# Covering the strand edge of GTP cyclohydrolase 1: a design review

The target is GTP cyclohydrolase 1, or possibly one domain of it. The binder covers a mixed surface: a strand whose backbone is open to pairing, a greasy patch where a loop runs into a helix, an acidic spot to one side, and the chain's C-terminal tail. The binder is a 69-residue miniprotein that meets this surface with one helix, the loop after it, and two strands. Every structure and every ranking below is computed; none has been tested at the bench.

Target sequence: MEIINNGSGLKNDSGYTKIDSWNDEKIVKMAELYREVLQLIGEDARREGLKDTPERVAKAIQFLTQGYNHDPHEILRNATFREDYRQMVIVKDIEVFSLCEHHMLPFFGKAHVAYIPDKYITGLSKLARVTEAYARRLQVQERLTNQIRDCIQETLKPLGVAVVIEAQHMCMQIRGVQKQHSVTTTSAFTGCFLDHLQTREEFIHLIGQNLH

Starting binder sequence: MAELRSNDPALRRLFRRARRLLKRFDFDGNFHAYIVLPNGSRLFVDNNSDDSDDAYLIHRGKAYRIELR

Computed backbone of the complex, before any changes:
């Protein structure tokens, strides 16, 4: 890992800046590798249905792993406001699309994220963006759940955090290991969501409620 | 026209508080949100990236629409 060289190697700045030439170079190289994958699985990479597949896969992989380009703590810090508001804030039904690190196959579903502020609140969309930033990486669902909880706890220092993720895992379904339609649920709590049953029950009630 | 016409001072205060909170948020992406308010009241936000965003103040079993845009 060239950490010393990469710390100053970004063309337009660190973090969330655009890196056009770097992204294009990675797409070209990744497409070359996927062309070889097609040949190794016994396909003709030049046939009409496959000639553009390596580039499409390379772009898809870059999109699905773009969360590595974001700092989730910074997403929250840049939107944080001081507010004497100590009531529960819940953002639910956040779409999750991620790649299981064991086979690089998808898992997908919904995340429900809540906190009870002490001194600081953040924008509603920022909880969804933090979730997406962690989800657009190679992941394990339990780690994804814990990372979201910890980011919110460390950044906003709330009275408590609750995270629930409900997802289906294609790596198990496609390989015949798990029933189709199976949902894996993970949860992670801090503070008042751990210590107070009434708070946790209110959260669970609200994430199950439908007002459409 | 975000002002609620009502003679109930508590409802008017909740409505103004709800509008103030909503002004501090951005509305990118797709999600639902609850913001718990005093006395069992709450805000519900139905955020849709297709510009069909809705917010409701839920107070004493009734829902009062708040336009976001």
């Amino acid at each position: 890992m060239e950490i010393i060289n990469n710390g100053s190697g970004l063309k337009n700045d660190s973090g969330y800046t655009k890196i056009d030439s770097w992204n294009d170079e990675k797409i070209v190289k990744m497409a070359e590798l996927y062309r070889e994958v097609l040949q190794l699985i016994g396909e003709d990479a030049r046939r009409e249905g496959l000639k553009d597949t390596p580039e499409r896969v390379a772009k898809a992989i870059q999109f699905l792993t773009q969360g590595y380009n974001h700092d989730p703590h910074e997403i929250l810090r840049n939107a944080t406001f001081r507010e004497d508001y100590r009531q529960m804030v819940i953002v639910k039904d956040i779409e999750v699309f991620s790649l299981c690190e064991h086979h690089m196959l998808p898992f997908f579903g919904k995340a429900h994220v809540a906190y009870i502020p002490d001194k600081y609140i953040t924008g509603l969309s920022k909880l969804a963006r933090v979730t997406e930033a962690y989800a657009r990486r190679l992941q394990v669902q339990e780690r994804l759940t814990n990372q979201i909880r910890d980011c919110i706890q460390e950044t906003l220092k709330p009275l408590g955090v609750a995270v629930v993720i409900e997802a289906q895992h294609m790596c198990m379904q496609i390989r015949g290991v798990q029933k189709q339609h199976s949902v894996t649920t993970t949860s992670a709590f801090t503070g008042c969501f751990l210590d107070h049953l009434q708070t946790r029950e209110e959260f669970i009630h609200l994430i199950g409620q439908n007002l459409h | 026209m975000a002002e609620l016409r009502s003679n109930d001072p508590a409802l008017r205060r909740l409505f103004r508080r709800a509008r103030r909170l909503l002004k501090r948020f951005d509305f990118d992406g797709n999600f639902h949100a609850y913001i718990v308010l005093p006395n069992g009241s709450r805000l519900f936000v139905d955020n849709n990236s297709d510009d069909s965003d809705d917010a409701y103040l839920i107070h004493r079993g009734k829902a009062y629409r708040i336009e976001l845009r």

In the starting model, the binder's strand 1 (F31 to V36) pairs with the target strand from V89 to D93. F25 and F31 sit over the target's L124, R20 and R24 lie near F81 and E83, and strand 2 reaches L206, Q209 and L211. Each variant is compared with the reference, meaning the best-ranked design up to that point.

## The loop over L124 and S125

The first variant is D26W+F31Y. In the reference, D26 hydrogen-bonds to the target's S125 and forms a salt bridge with K126, while F31 rests on V91, L124 and S125. The variant ranks lower in the prediction, and the reference stands. The model offers no trustworthy placement for either new side chain, so their contacts can't be read. One likely factor is the hydroxyl that Y31 brings to a mostly nonpolar contact, though D26W may be just as responsible.

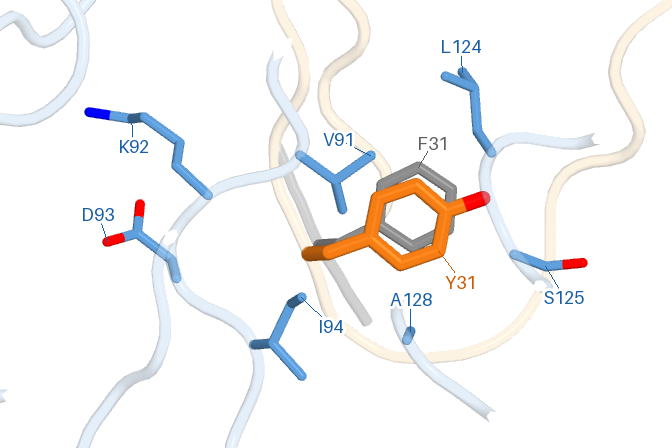
F31Y beside the target's V91, L124 and S125, with the old side chain in gray, the new one in orange and target residues in blue. These views use one predicted model apiece and draw its polar contacts as dashes; a bond that most other predictions lack is treated as absent in the text.

F25E+D28G changes the same loop. F25 packs against the target's I121, G123 and L124, and D28 only grazes S125. This pair also comes out behind in the prediction, leaving the reference unchanged. Again the new contacts are too uncertain to describe. A negative charge placed among I121 and L124 probably suits that patch poorly, but the two mutations are not separated.

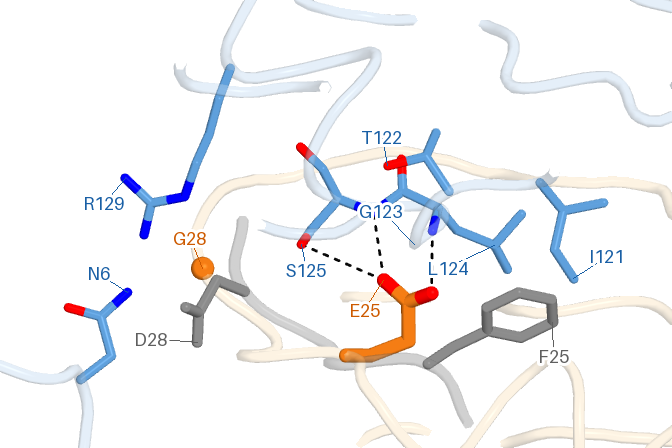
F25E and D28G near the target's I121, G123, L124 and S125.

## Helix 2 and the two strands

L21T+A33V touches two separate places. L21, on helix 2, packs on the target's Y85; A33, on strand 1, sits against V91 and L124. The variant ranks lower in the prediction and is not kept. No dependable contacts emerge for T21 or V33. The added bulk at position 33 may be hard to fit against V91 and L124, yet the more polar T21 could also be at fault.

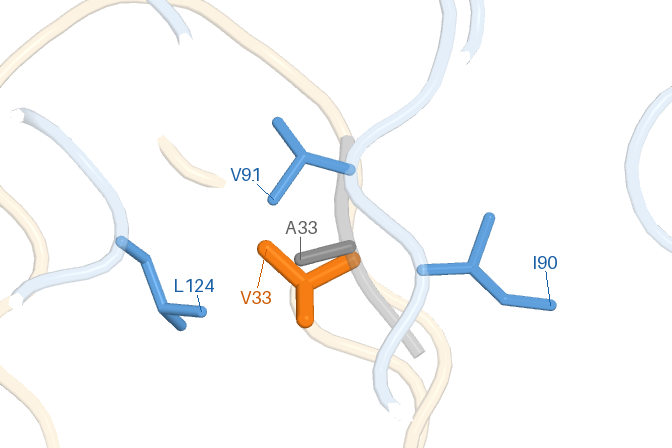
A33V facing the target's I90, V91 and L124.

P38E+F44Y works at the end of strand 1 and on strand 2. P38 has no lasting contact with the target, and F44 packs on L211 in the C-terminal tail. This variant comes out ahead in the prediction, so E38 and Y44 both join the reference. Y44 still packs on L211, and E38, like P38, makes no lasting contact. The contacts therefore don't explain the gain, nor show which mutation brings it.

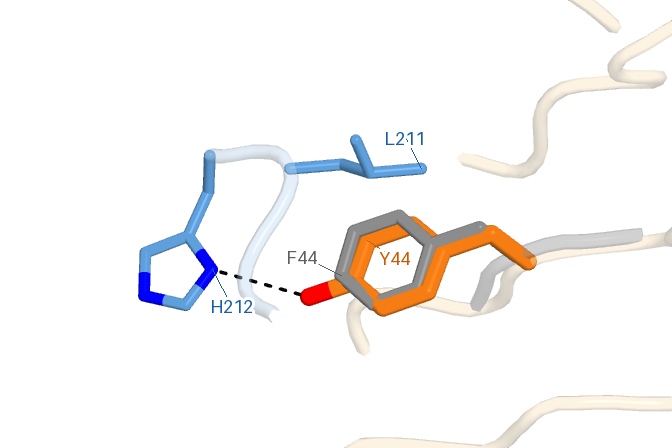
F44Y beside the target's L211 and H212.

R17M+R24I+V36L reaches along helix 2 and into strand 1. R17 lightly touches the target's D84 and Y85; R24 packs on F81 and forms a salt bridge with E83. V36 uses its backbone to hydrogen-bond with Y85 and M88, and its side chain packs on Q87 and M88. The prediction puts this variant far lower, and the reference keeps all three original residues. The new contacts can't be read with confidence. Losing positive charge opposite E83 is a plausible cost, though the share owed to each mutation is unknown.

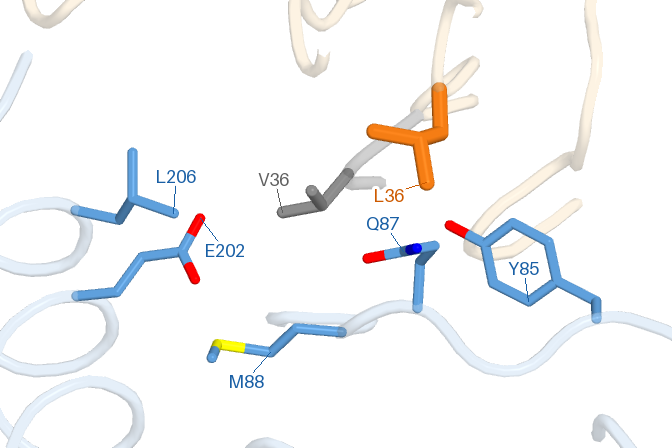
V36L near the target's Y85, Q87 and M88, with the variant laid onto the earlier design's pose.

V36F+V45Y returns to strand 1 and adds a strand 2 position. V36 has the contacts just described, and V45 packs on the target's L124. The variant ranks lower in the prediction, so both valines stay. Neither aromatic side chain has a reliable modelled position. Both are much larger than valine, and that extra size may be difficult to accommodate at one site or both.

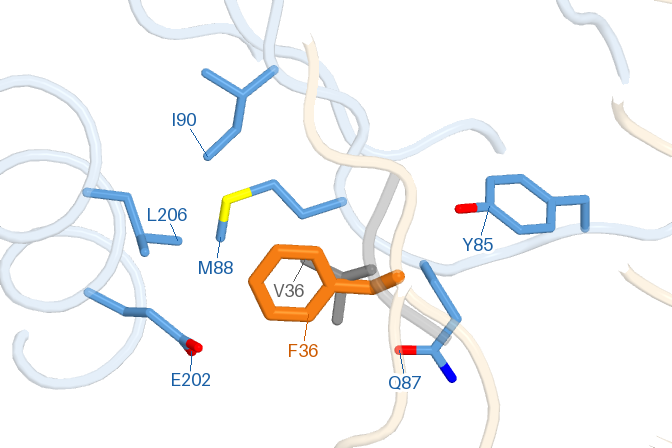
V36F near the target's Y85, Q87 and M88.

F25Y+A33E+Y34R changes three neighbors in the core of the contact. F25 packs on the target's F81, I121 and L124, and A33 on V91 and L124. Y34 pairs backbone to backbone with I90 while its side chain covers I90, K92, L206 and L211. This variant falls far behind in the prediction and is set aside. Its contacts are not dependable. Charged side chains at 33 and 34 likely fit badly among so many nonpolar target residues, but the harm can't be divided among the three mutations.

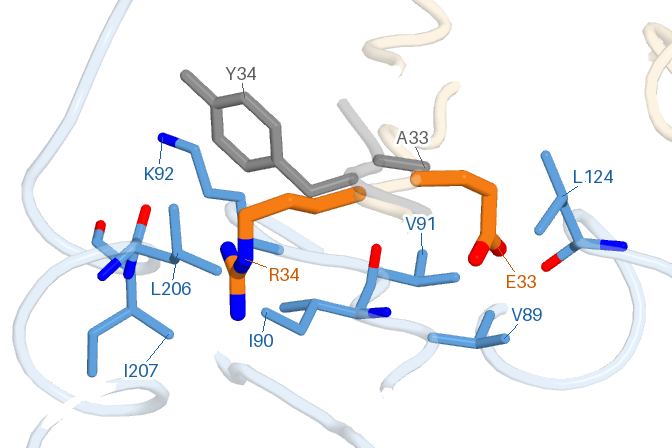
Y34R and A33E against the target's V91, I90, L124 and L206, with the variant laid onto the earlier design's pose.

## The paired strand and the target's tail

F31M+R42Y changes one residue on each binder strand. F31 packs on the target's V91, L124 and S125, and R42 packs on L206. The variant ranks higher in the prediction, and M31 and Y42 enter the reference together. M31 keeps L124 and S125 but gives up V91; Y42 makes only a light contact with Q209. Elsewhere, F25 gains packing on V89 and F27 on L124, while D26 loses a hydrogen bond to the backbone of S125, H32 loses one to D93, and I35 loses its packing on V89. With gains and losses this mixed, the contacts give no clear reason for the better rank.

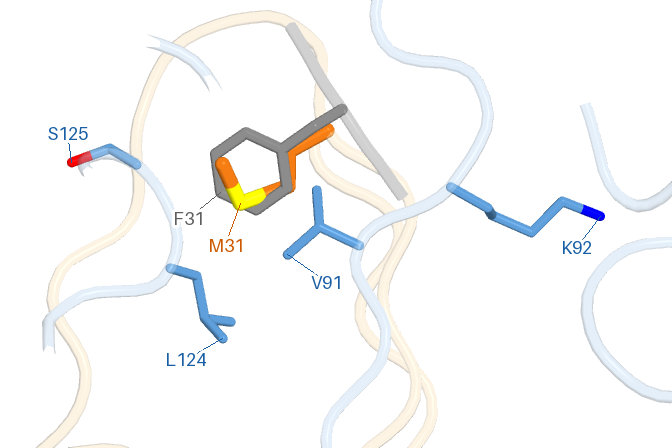
F31M beside the target's V91, L124 and S125.

H32K+Y34F keeps to strand 1. H32 pairs through its backbone with the target's K92 and also packs on it; Y34 pairs with I90 and covers I90, K92, L206 and L211. The prediction places this variant ahead, and the reference now carries K32 and F34. Both backbone pairings survive. K32 adds packing on D93 and a salt bridge with it, F34 adds contact with Q209, and the binder's I58 now packs on L211. The opposite charges of K32 and D93 may help, although Y34F arrives at the same time and could contribute.

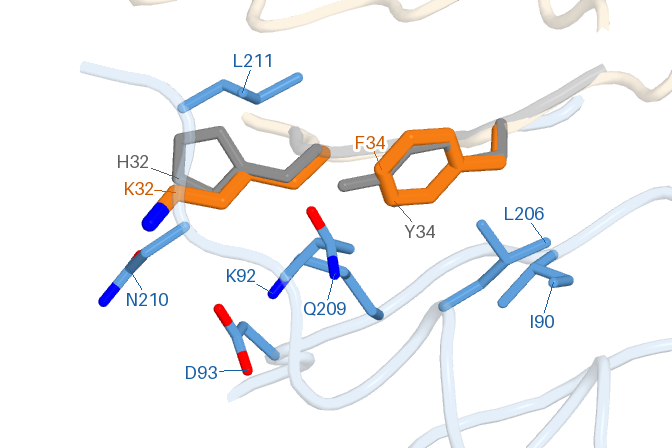
Y34F and H32K near the target's I90, K92, D93, L206 and L211.

A33R+F34R puts two arginines side by side on that strand. A33 now packs on the target's V91 alone, and F34 has the broad contact with I90, K92, L206, Q209 and L211. The variant ranks far lower in the prediction; A33 and F34 remain. The arginines have no trustworthy placement. Their charge is probably a poor match for the nonpolar residues here, which agrees with the earlier result for A33E and Y34R, also made in company.

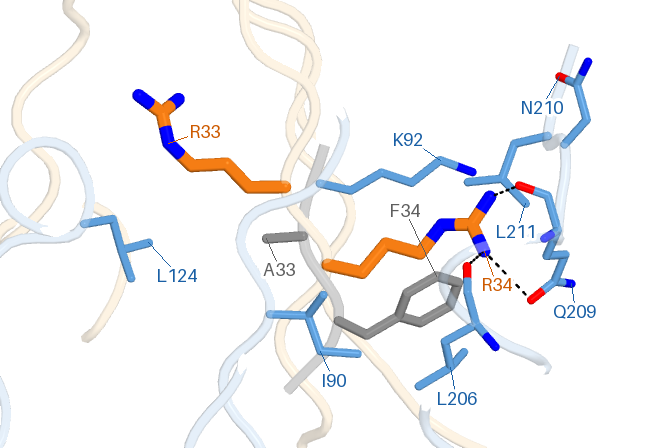
F34R and A33R beside the target's I90, L124, L206 and L211.

## From the acidic spot to the Y85–M88 loop

R20P+V36N joins a helix mutation to one on strand 1. R20 forms a salt bridge with the target's E83; V36 has its backbone hydrogen bonds to Y85 and M88 and packs on Q87 and M88. This variant comes out behind in the prediction, and neither mutation is kept. N36 retains every listed contact of V36, while P20 makes no lasting contact. R24 loses a hydrogen bond to the backbone of R82 but gains packing on I121, D26 loses backbone pairing with L124, and Y42 gains a hydrogen bond to E202. The lost positive charge opposite E83 is a reasonable suspect, though N36 isn't cleared.

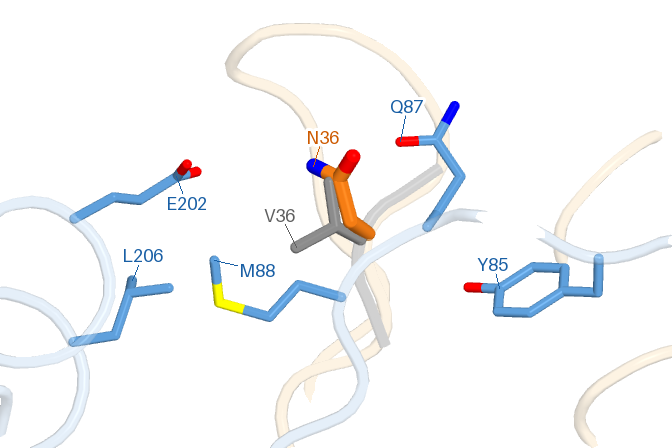
V36N near the target's Y85, Q87 and M88.

A33I+F34Y+V36S changes three positions on strand 1. A33 packs on the target's V91, F34 spans I90 to L211, and V36 holds its contacts with Y85, Q87 and M88. The prediction ranks this variant far lower, so the reference is unchanged. The modelled contacts are not reliable enough to compare. I33 is bulkier than alanine, as V33 was, and may crowd V91; the effects of Y34 and S36 can't be told apart from it.

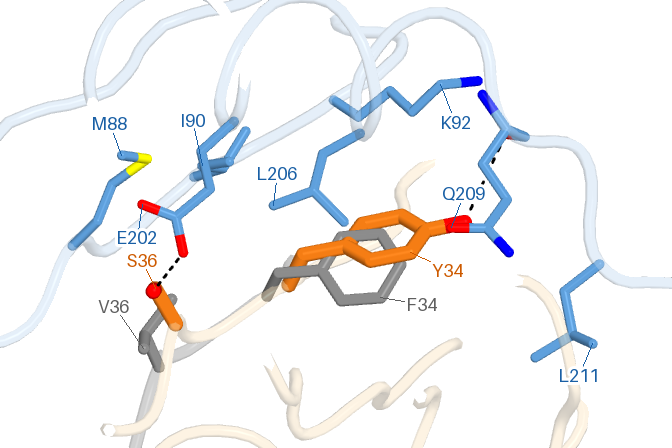
F34Y and V36S near the target's I90, M88, L206 and L211.

D26H+Y44L pairs the loop with strand 2. D26 packs on the target's G123, pairs through its backbone with L124, hydrogen-bonds to S125 and forms a salt bridge with K126. Y44 packs on L211. The two designs rank about level in the prediction, and the reference keeps D26 and Y44. H26 retains only the backbone pairing, while L44 still packs on L211. F25 gains backbone pairing with L124, but Y42 loses L206 and I58 loses L211. Leucine probably serves at position 44 because it too is nonpolar; why losing D26's charged contact costs so little is not clear from the model.

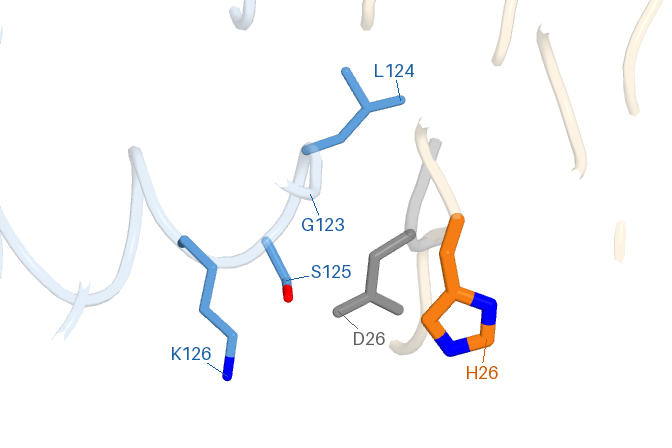
D26H beside the target's G123, L124, S125 and K126.

I35L+V36G+D46N spans both strands. I35 packs on the target's Y85, V36 makes the backbone and side-chain contacts already described, and D46 lightly touches L211. The variant comes out ahead in the prediction, so L35, G36 and N46 all enter the reference. L35 packs on V89 instead of Y85. G36 keeps both backbone hydrogen bonds while giving up the packing on Q87 and M88. N46 packs on H212 and hydrogen-bonds to its backbone, Y44 gains a hydrogen bond to the backbone of L211, and Y42 packs on and hydrogen-bonds to E202; I58 loses L211. The added polar contacts may explain the gain, but the three mutations are not isolated.

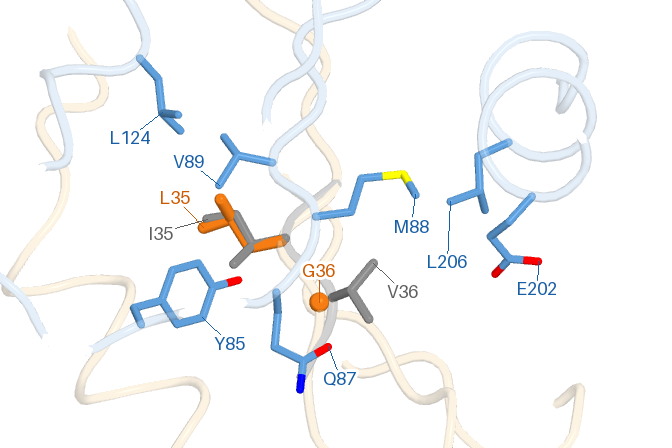
V36G and I35L near the target's Y85, Q87, M88 and V89.

## The F25–D28 loop and its neighbors

F27L+D28E makes two conservative changes in the loop. F27 packs on the target's L124, and D28 lightly touches S125. The variant ranks level with the reference in the prediction and is not adopted. L27 has only a slight contact with L124, and E28 grazes S125 and K126. Each mutation keeps the character of the old side chain, nonpolar or acidic, which may be why little changes.

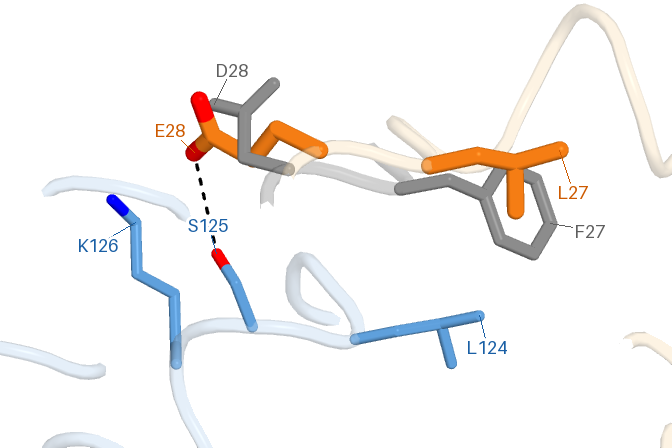
D28E and F27L near the target's L124, S125 and K126.

F27L+A63L tests the same loop mutation beside a different partner. F27 packs on L124, while A63, on strand 4, has no lasting target contact. Here too the prediction shows no real difference, and the reference remains. Neither L27 nor L63 makes a lasting contact. Together with the previous variant, this suggests that F27's contact with L124 adds little, unless A63L masks a loss.

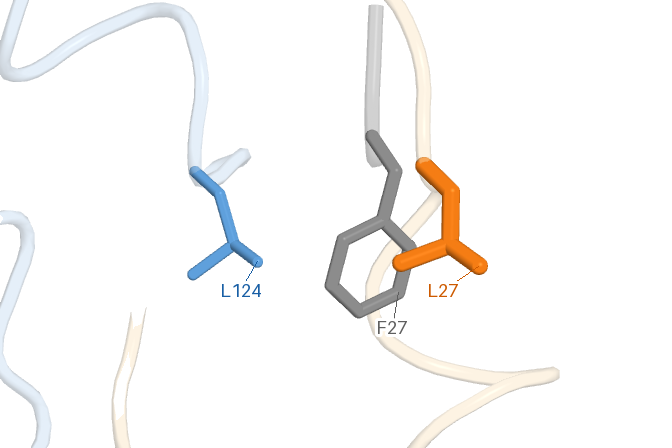
F27L beside the target's L124.

D26N+L35I changes the loop and strand 1. D26 packs on the target's G123, and L35 packs on V89. The variant ranks lower in the prediction, and D26 and L35 are retained. N26 only brushes L124, while I35 packs on Y85 and L124. F25 gains backbone pairing with L124, and D28 a hydrogen bond to S125. On strand 2, Y42 loses its contacts with E202, and N46 loses its hydrogen bond to the backbone of H212. Those lost polar contacts may account for the drop, but which mutation causes them is unresolved.

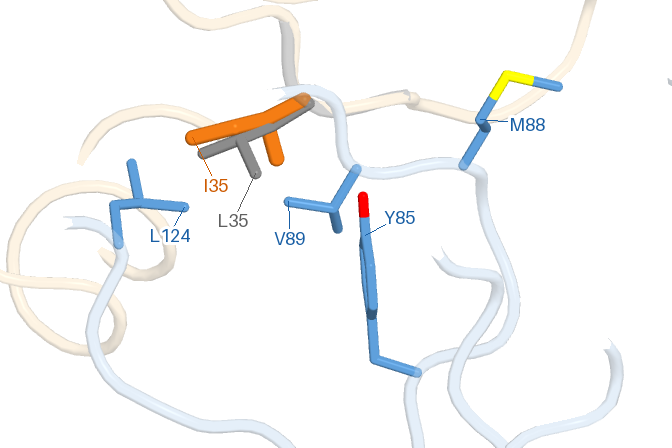
L35I near the target's Y85, V89 and L124.

F25M+Y42H takes one residue from the loop and one from strand 2. F25 packs on the target's Y85, V89, I121 and L124; Y42 packs on E202 and L206 and hydrogen-bonds to E202. This variant falls far behind in the prediction, and F25 and Y42 stay. M25 keeps only L124, and H42 has no lasting contact. D28 gains a salt bridge with R129, while F34 loses K92 and N46 loses its hydrogen bond to the backbone of H212. The reduced nonpolar contact at position 25 is a likely cost, with Y42H possibly adding to it.

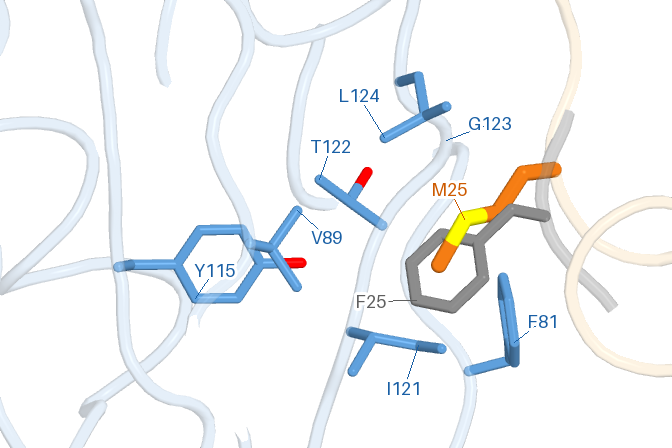
F25M near the target's V89, I121 and L124.

## The best-ranked interface

The best design overall is the reference formed with I35L+V36G+D46N. It also carries F31M, H32K, Y34F, P38E, R42Y and F44Y, and it ranks far higher than the starting design in the prediction.

Final binder sequence: MAELRSNDPALRRLFRRARRLLKRFDFDGNMKAFLGLENGSYLYVNNNSDDSDDAYLIHRGKAYRIELR

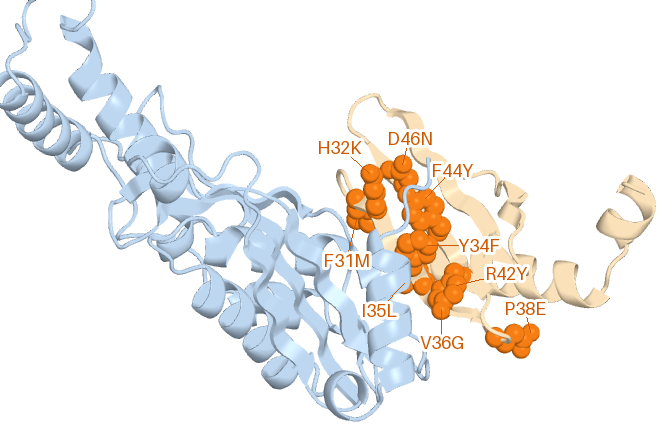
The whole final complex, with the target in pale blue, the binder in pale orange and the side chains that differ from the start as orange spheres.

## What this target wants from a binder

The predictions favor a strand that pairs with the target's K92 and I90 and continues to M88 and Y85. Along it, position 34 calls for a large aromatic side chain over I90, L206 and L211; both variants with arginine there rank far lower. Position 33 seems to want to stay small, since valine, isoleucine, glutamate and arginine all appear in lower-ranked variants, though never alone. Glycine suits position 36, where the backbone makes the lasting contacts, and lysine at 32 can answer D93.

Around L124, phenylalanine at position 25 looks hardest to replace: glutamate, tyrosine and methionine all rank lower, each with a partner. Methionine is favored at 31 and leucine at 35, with the same caution about shared credit. Position 27 tolerates leucine, and position 26 remains unsettled.

On the helix, the predictions favor keeping arginines at 20 and 24 to face E83, and leucine at 21 against Y85. On strand 2, tyrosine at 42 and asparagine at 46 offer polar contacts to E202 and the tail, while position 44 needs a nonpolar surface for L211 that either tyrosine or leucine seems able to supply. What to avoid is charge in the greasy center, bulk at position 33, and loss of positive charge beside E83.